A nanobody against the bacterial UPF0235 protein UR26_C0008G0009

The binder covered the target's N-terminal strand and an adjoining hydrophobic patch formed by neighbouring strands and a helix. Binding effects described here were computed, as were the structures, and none was measured.

Target sequence: MAVIFEVKVVPSSGCNKWVMDKSGKLKCYLKSAPERGLANYELISLIAKALKLTKMDVEIVSGQTSRNKKVKVLADIKLSDILEKLGVKDIDLGRQGNILG

Starting nanobody sequence: DVQLVESGGGLVQAGGSLGLSCAASGTDFIAYAMGWYRQAPGKQREMVATSYSSGRTEYADSAKGRFTISRDNAKNTVYLQMNSLKPEDTAVYYCNYLLQLAPGFYAEYWGQGTQVTVSS

A model of the two together, with the target as the first chain:
């Protein structure tokens, strides 16, 4: 059993964070530059670390040279647990939402 | 837990036909995609045919005109009718099942495989 999910990566961001917009699109901000697989390596490493998996359990199955990627995770894990462990934040919660730290 | 059971494999002479089926249990959801893949010894697994929930179908070039994928959503079952079989179709055939958990999020399941052997 595996989970496959779409991620839009935003490289060269100075921080790592995960955001889901209201349409359900998942974005990952990466510190690495987009060139030469650096962003891909960072993406795989972040996911593996967050989900407590090895890097062998995480694979980019499409979009190796695109910001729009599909990632495959070899684990029997619920979607809600994936989002929680990644630390996914909503785009805009307004005054009632989270305070940016 | 989704479990997939393939059936219908076996030995057939070149030019013959086989029907494969794969039933999914452990879910009431209609699959986003159901498909068939095959793997011959020493080769990578390759797509043969995929049926999408939209009604769209997709075939490998090697399967076009000879193989027909169909699905029965009420039974959570996907079928592959294979006609005009050739020795190069010899492989283990795997059922693949893709459930949409949310937009852009999918759970992927594989069957155990069923052997198809086409003799000359």
């Amino acid at each position: 059993m595996a989970v496959i999910f779409e991620v839009k990566v935003v490289p060269s961001s100075g921080c790592n964070k995960w955001v889901m917009d209201k349409s359900g699109k998942l974005k990952c901000y990466l510190k690495s530059a987009p060139e030469r697989g650096l962003a891909n390596y960072e993406l795989i490493s972040l996911i593996a670390k967050a989900l407590k998996l090895t890097k062998m359990d995480v694979e980019i199955v499409s979009g190796q040279t695109s910001r729009n990627k599909k990632v495959k995770v070899l684990a029997d894990i619920k979607l809600s647990d994936i989002l929680e462990k990644l630390g996914v934040k909503d785009i805009d919660l307004g005054r009632q939402g989270n305070i940016l730290g | 837990d989704v479990q997939l059971v393939e059936s219908g494999g076996g030995l057939v002479q070149a030019g013959g036909s086989l029907g494969l089926s794969c039933a999914a249990s452990g879910t009431d959801f209609i699959a986003y995609a159901m498909g068939w893949y095959r793997q011959a010894p020493g080769k990578q697994r390759e797509m043969v045919a995929t049926s999408y929930s939209s009604g769209r179908t997709e075939y490998a070039d090697s399967a076009k005109g000879r193989f027909t994928i169909s699905r029965d959503n009420a039974k959570n079952t996907v079928y592959l009718q294979m006609n005009s079989l050739k020795p190069e179709d010899t492989a283990v055939y795997y059922c693949n099942y893709l459930l949409q958990l949310a937009p852009g999020f999918y759970a992927e399941y594989w069957g155990q495989g069923t052997q198809v052997t086409v003799s000359s």

Residues are numbered sequentially along each chain, without an antibody numbering scheme. The binder's CDR3 loop lay along the target strand, with G104, Y106 and E108 forming backbone hydrogen bonds to target E6, I4 and A2, respectively. Each mutant was made from, and compared with, the best design so far, called the reference.

The first mutant combined A102W and E108L. Binder A102 had grazed target L79, while E108 had packed on target I4 and formed a salt bridge with K72. Predicted binding dropped sharply, and no reliable pose emerged. Losing the salt bridge or adding bulk at 102 could have been responsible, but the edits were not separated.

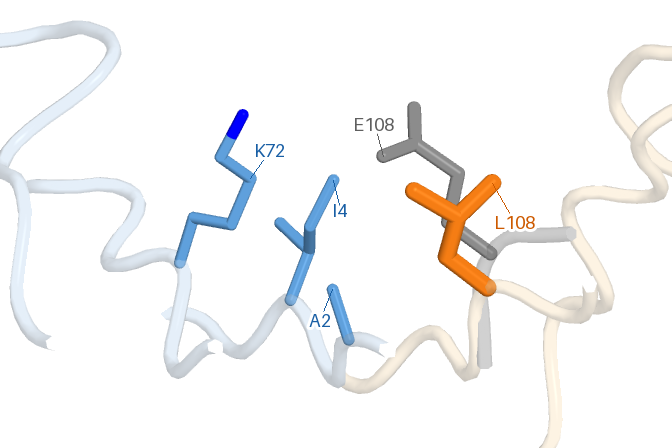
E108L beside target A2, I4 and K72, with the old side chain gray, the new one orange and target residues blue. Throughout, dashed lines are the polar contacts of just the one model drawn; only those that persist from model to model count as bonds in the text.

Y106W enlarged a ring that rested on target I4. With it in place, the binder was predicted to outperform the reference, and the edit was kept. Tryptophan retained the backbone bond and I4 contact while reaching target E6 and K70. Its broader ring probably covered more of the strand, including the nonpolar stems of those charged side chains.

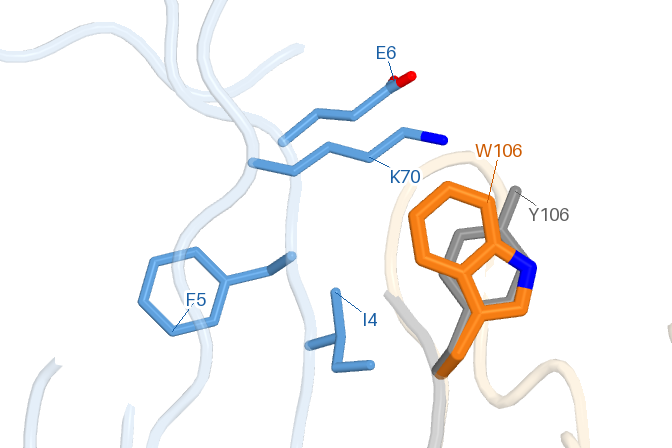
Y106W with target I4, F5, E6 and K70.

G104L added a branched side chain where glycine had met target E6 through backbone alone. Once it was introduced, the modelled interaction weakened greatly and the binder had no dependable placement. Leucine may have fitted poorly beside the paired backbones.

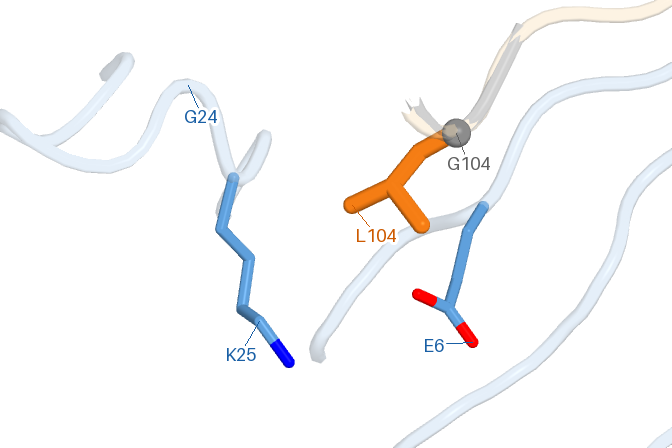
G104L with target E6, G24 and K25.

F105L and A107V came together. Binder F105 had sat among target F5, M20, L26, L79 and L83, whereas A107 had only brushed M1 and A2. Carrying both, the binder was severely impaired in predicted binding, with no convincing pose. Leucine may have underfilled the hydrophobic patch, though valine's share was unknown.

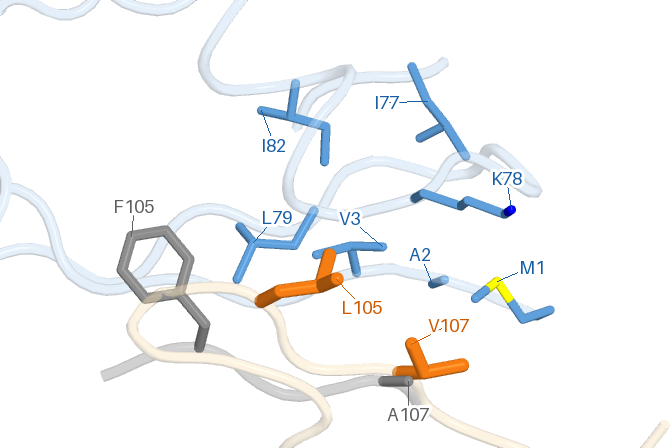
F105L and A107V, laid onto the earlier design's pose, with target M1, A2, V3, I77, K78, L79 and I82.

W106F shrank the ring lying against target I4, E6 and K70. According to the model, it decreased binding greatly and left the pose unresolved. Reduced coverage was a possible cause, but could not explain why the similarly sized starting tyrosine had held a pose.

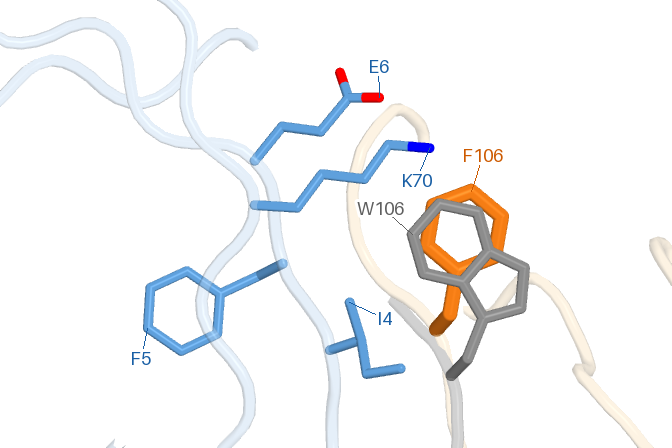
W106F with target I4, F5, E6 and K70.

A107S added a hydroxyl to the alanine at the edge of target M1 and A2. Predicted binding held steady, and the reference stayed. Serine touched those residues and V3 only lightly, apparently changing too little to matter.

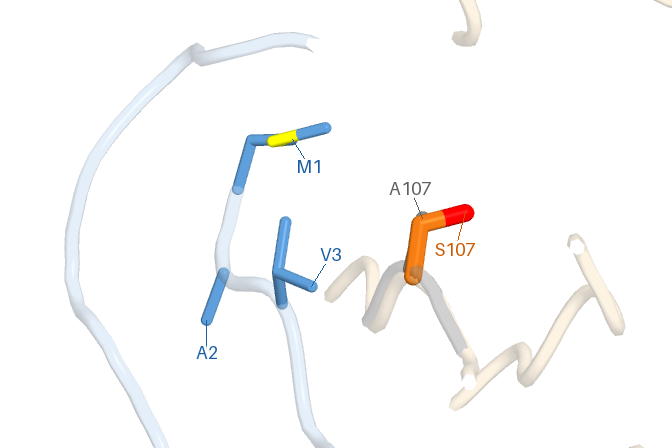
A107S with target M1, A2 and V3.

W106E exchanged the ring on target I4, E6 and K70 for an acidic side chain. This mutant fell far below the reference in the predictions and found no settled pose. Glutamate offered little to cover I4 and may have been repelled by E6, despite the nearby lysine.

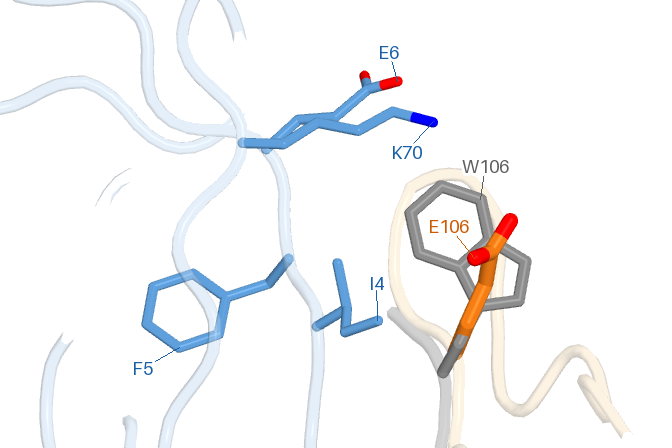
W106E with target I4, F5, E6 and K70.

G104M and W106F altered both the glycine bonded to target E6 and the tryptophan over I4, E6 and K70. With the pair introduced, the computed interaction weakened drastically, without a trustworthy pose. W106F alone had done the same, so little could be learned about methionine.

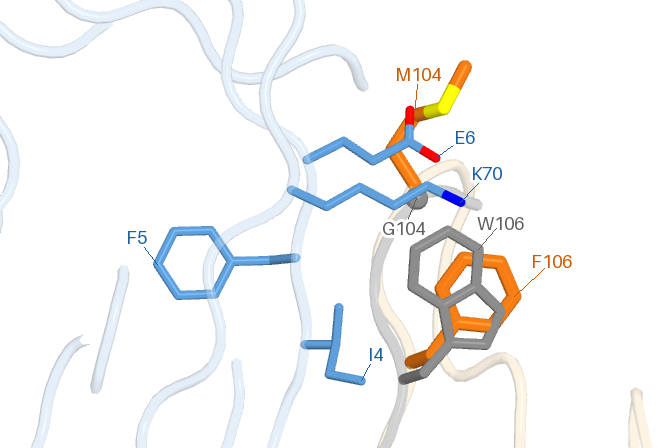
W106F and G104M with target I4, F5, E6 and K70.

G104N put a small amide on the residue whose backbone paired with target E6. Carrying it, the binder was much impaired in predicted binding. Asparagine kept that bond, packed on E6 and hydrogen-bonded to the backbone of target G24. These added contacts did not explain the decline, although shedding water from the amide may have cost more than they returned.

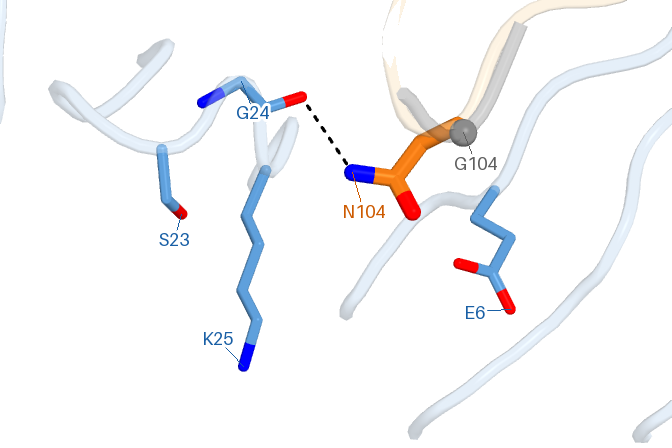
G104N with target E6, S23, G24 and K25.

A107E placed a charge where alanine had skimmed target M1 and A2. In the model, it left binding essentially unaffected and was not kept. Glutamate packed on M1 and formed a salt bridge with target K78, but binder F105 lost contact with L26 and L83, and binder E108 with I4. The gains and losses plausibly cancelled.

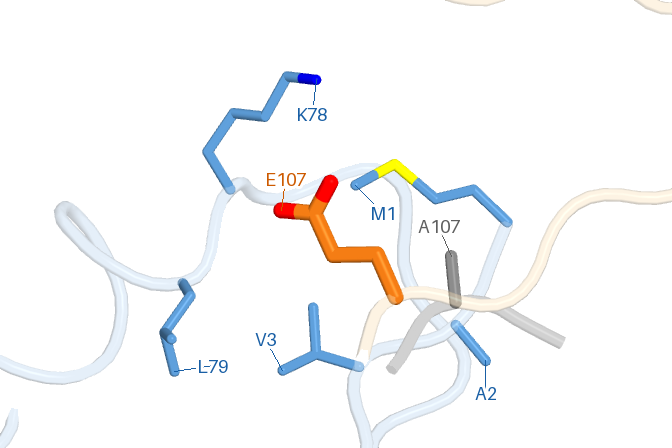
A107E with target M1, A2, V3, K78 and L79.

G104Y gave an aromatic ring to the glycine that met only the backbone of target E6. Predicted binding rose, and this mutant became the reference. Tyrosine preserved the backbone bond and packed on target E6, S23, G24 and K25. Its flat ring seemed to suit that surface in a way leucine and asparagine had not, so the position evidently had room for the right shape.

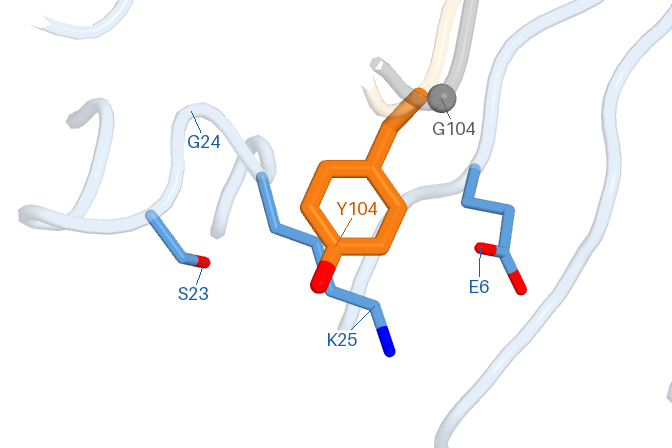
G104Y with target E6, S23, G24 and K25.

Y104K replaced that ring, which lay on target E6 and S23 through K25, with a flexible, positive side chain. With lysine in place, the binder was predicted to underperform the reference badly. It kept the backbone bond and E6 packing and gained a salt bridge to E6, but left S23 through K25, while binder W106 lost target K70. An exposed charge pair was apparently a poor substitute for ring packing.

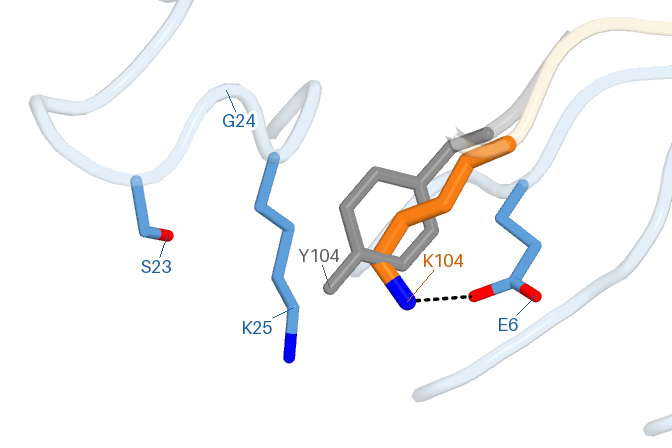
Y104K with target E6, S23, G24 and K25.

A107M lengthened the side chain that had just reached target M1 and A2. Once it was introduced, the predicted interaction weakened. Methionine packed on M1, A2 and V3, so the contacts gave no clear reason. Like serine and glutamate, it showed that touching more of the target from here need not help.

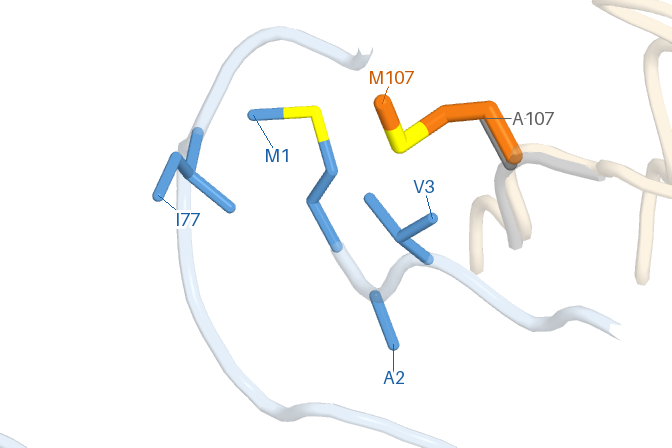
A107M with target M1, A2, V3 and I77.

P103T removed a proline in glancing contact with target S23. The binder was about unchanged in computed binding, and proline was retained. Threonine touched S23 just as lightly, suggesting that the loop did not depend on proline's rigidity.

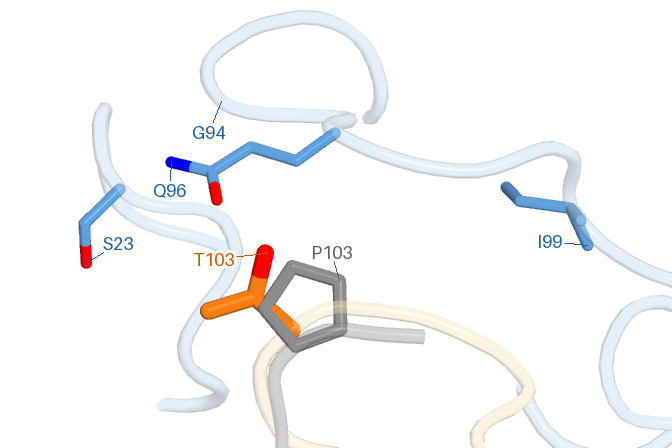
P103T with target S23, G94, Q96 and I99.

F105G stripped away the ring nestled among target F5, M20, L26, L79 and L83. According to the model, binding decreased steeply, and no credible pose remained. This single edit supported the idea that the buried phenylalanine anchored the loop, although glycine's flexibility may have added to the loss.

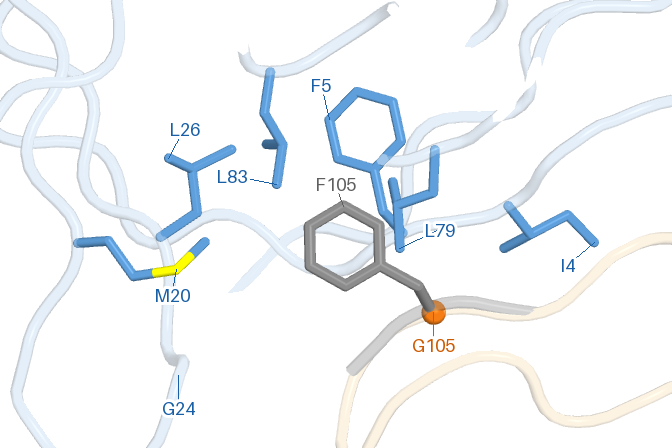
F105G with target I4, F5, M20, G24, L26, L79 and L83.

D28T and W106Y were tried together. Binder D28, in CDR1, had no lasting target contact, while W106 at this point packed on target I4, F5, E6 and K70. Predicted binding held steady, and neither edit was kept. T28 made no lasting contact either, and Y106 retained only the backbone bond to I4. Tryptophan's earlier advantage may have mattered less with Y104 present, or D28T may have offset its loss.

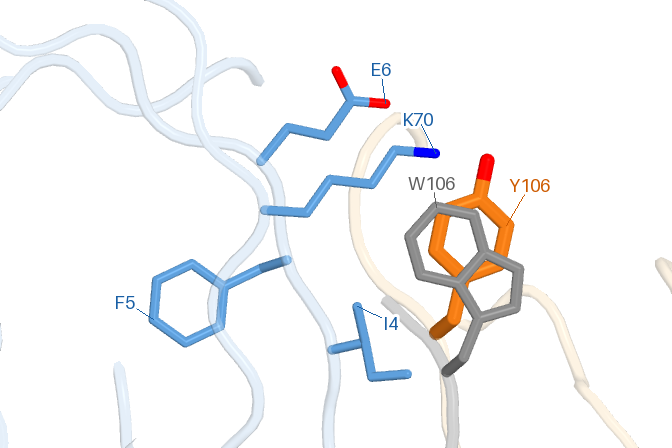
W106Y with target I4, F5, E6 and K70.

F29R and Y109W changed a CDR1 residue with no persistent target contact and a CDR3 residue resting on target M1. With both in place, the binder was predicted to outperform the reference, and both were carried forward. R29 still had no persistent contact, and W109 still packed on M1. The larger ring may have covered methionine better, but the contacts did not explain the gain, and neither edit could be credited alone.

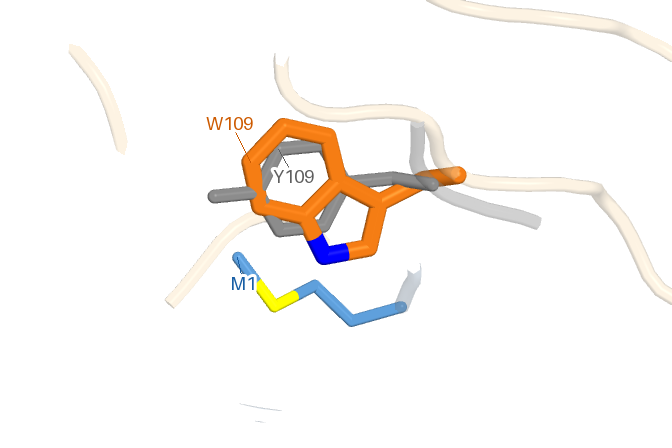
Y109W with target M1.

Y104G and W106F removed the ring on target E6 and S23 through K25 and shrank the one then on I4, F5 and E6. Once they were introduced, the modelled interaction weakened. Both positions kept their backbone bonds but lost their packing, the likely cause. A pose survived, unlike in the earlier mutant with G104 and F106, which hinted that R29, W109 or both lent support.

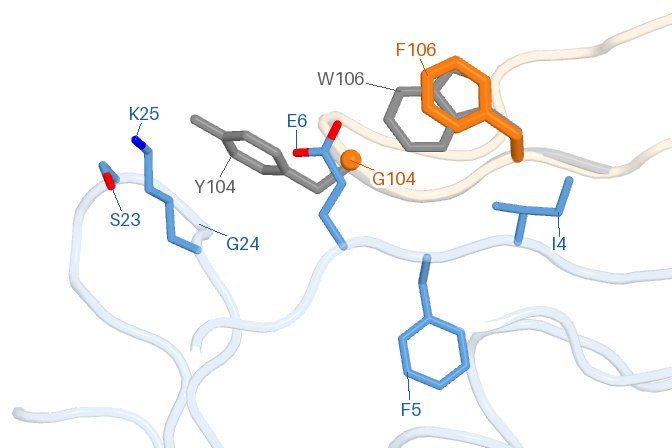
Y104G and W106F with target I4, F5, E6, S23, G24 and K25.

F105R put a charged side chain in place of the ring against target F5, M20, L26, L79 and L83. Carrying it, the binder was heavily impaired in predicted binding and could not be placed reliably. Burying arginine's charge among these nonpolar residues was probably too costly.

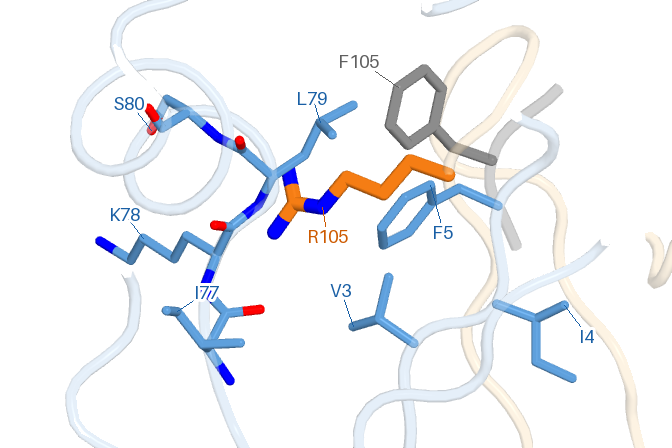
F105R, laid onto the earlier design's pose, with target V3, I4, F5, I77, K78, L79 and S80.

The best design overall carried F29R, G104Y, Y106W and Y109W. It was predicted to bind far better than the starting nanobody, with a confidently modelled interface.

Final sequence: DVQLVESGGGLVQAGGSLGLSCAASGTDRIAYAMGWYRQAPGKQREMVATSYSSGRTEYADSAKGRFTISRDNAKNTVYLQMNSLKPEDTAVYYCNYLLQLAPYFWAEWWGQGTQVTVSS

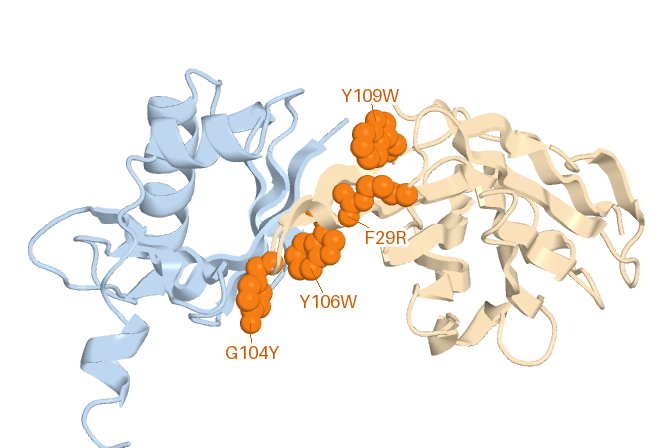
The whole final complex, with the target pale blue, the binder pale orange and side chains that differ from the start as orange spheres.

For this target, the predictions favored a CDR3 that paired its backbone with target A2, I4 and E6 and laid aromatic rings around that pairing. Binder F105 filled the hydrophobic patch, and every mutant that replaced it lost its pose. At 104, tyrosine against target S23 through K25 was preferred to glycine, while leucine, asparagine and lysine were best avoided. At 106, tryptophan over target I4 was the best-supported choice, tyrosine was workable, and mutants with phenylalanine or glutamate fared poorly.

The favored design also kept binder L101 on target L79, E108 paired with target K72, and W109 on target M1, though none was tested alone. Binder D1 remained near target D76, an untested like-charge pairing. Position 103 tolerated threonine, and 107 tolerated serine or glutamate but was better without methionine. Overall, the predictions favored well-fitted ring packing over added salt bridges or hydrogen bonds, and disfavored charge in the hydrophobic patch.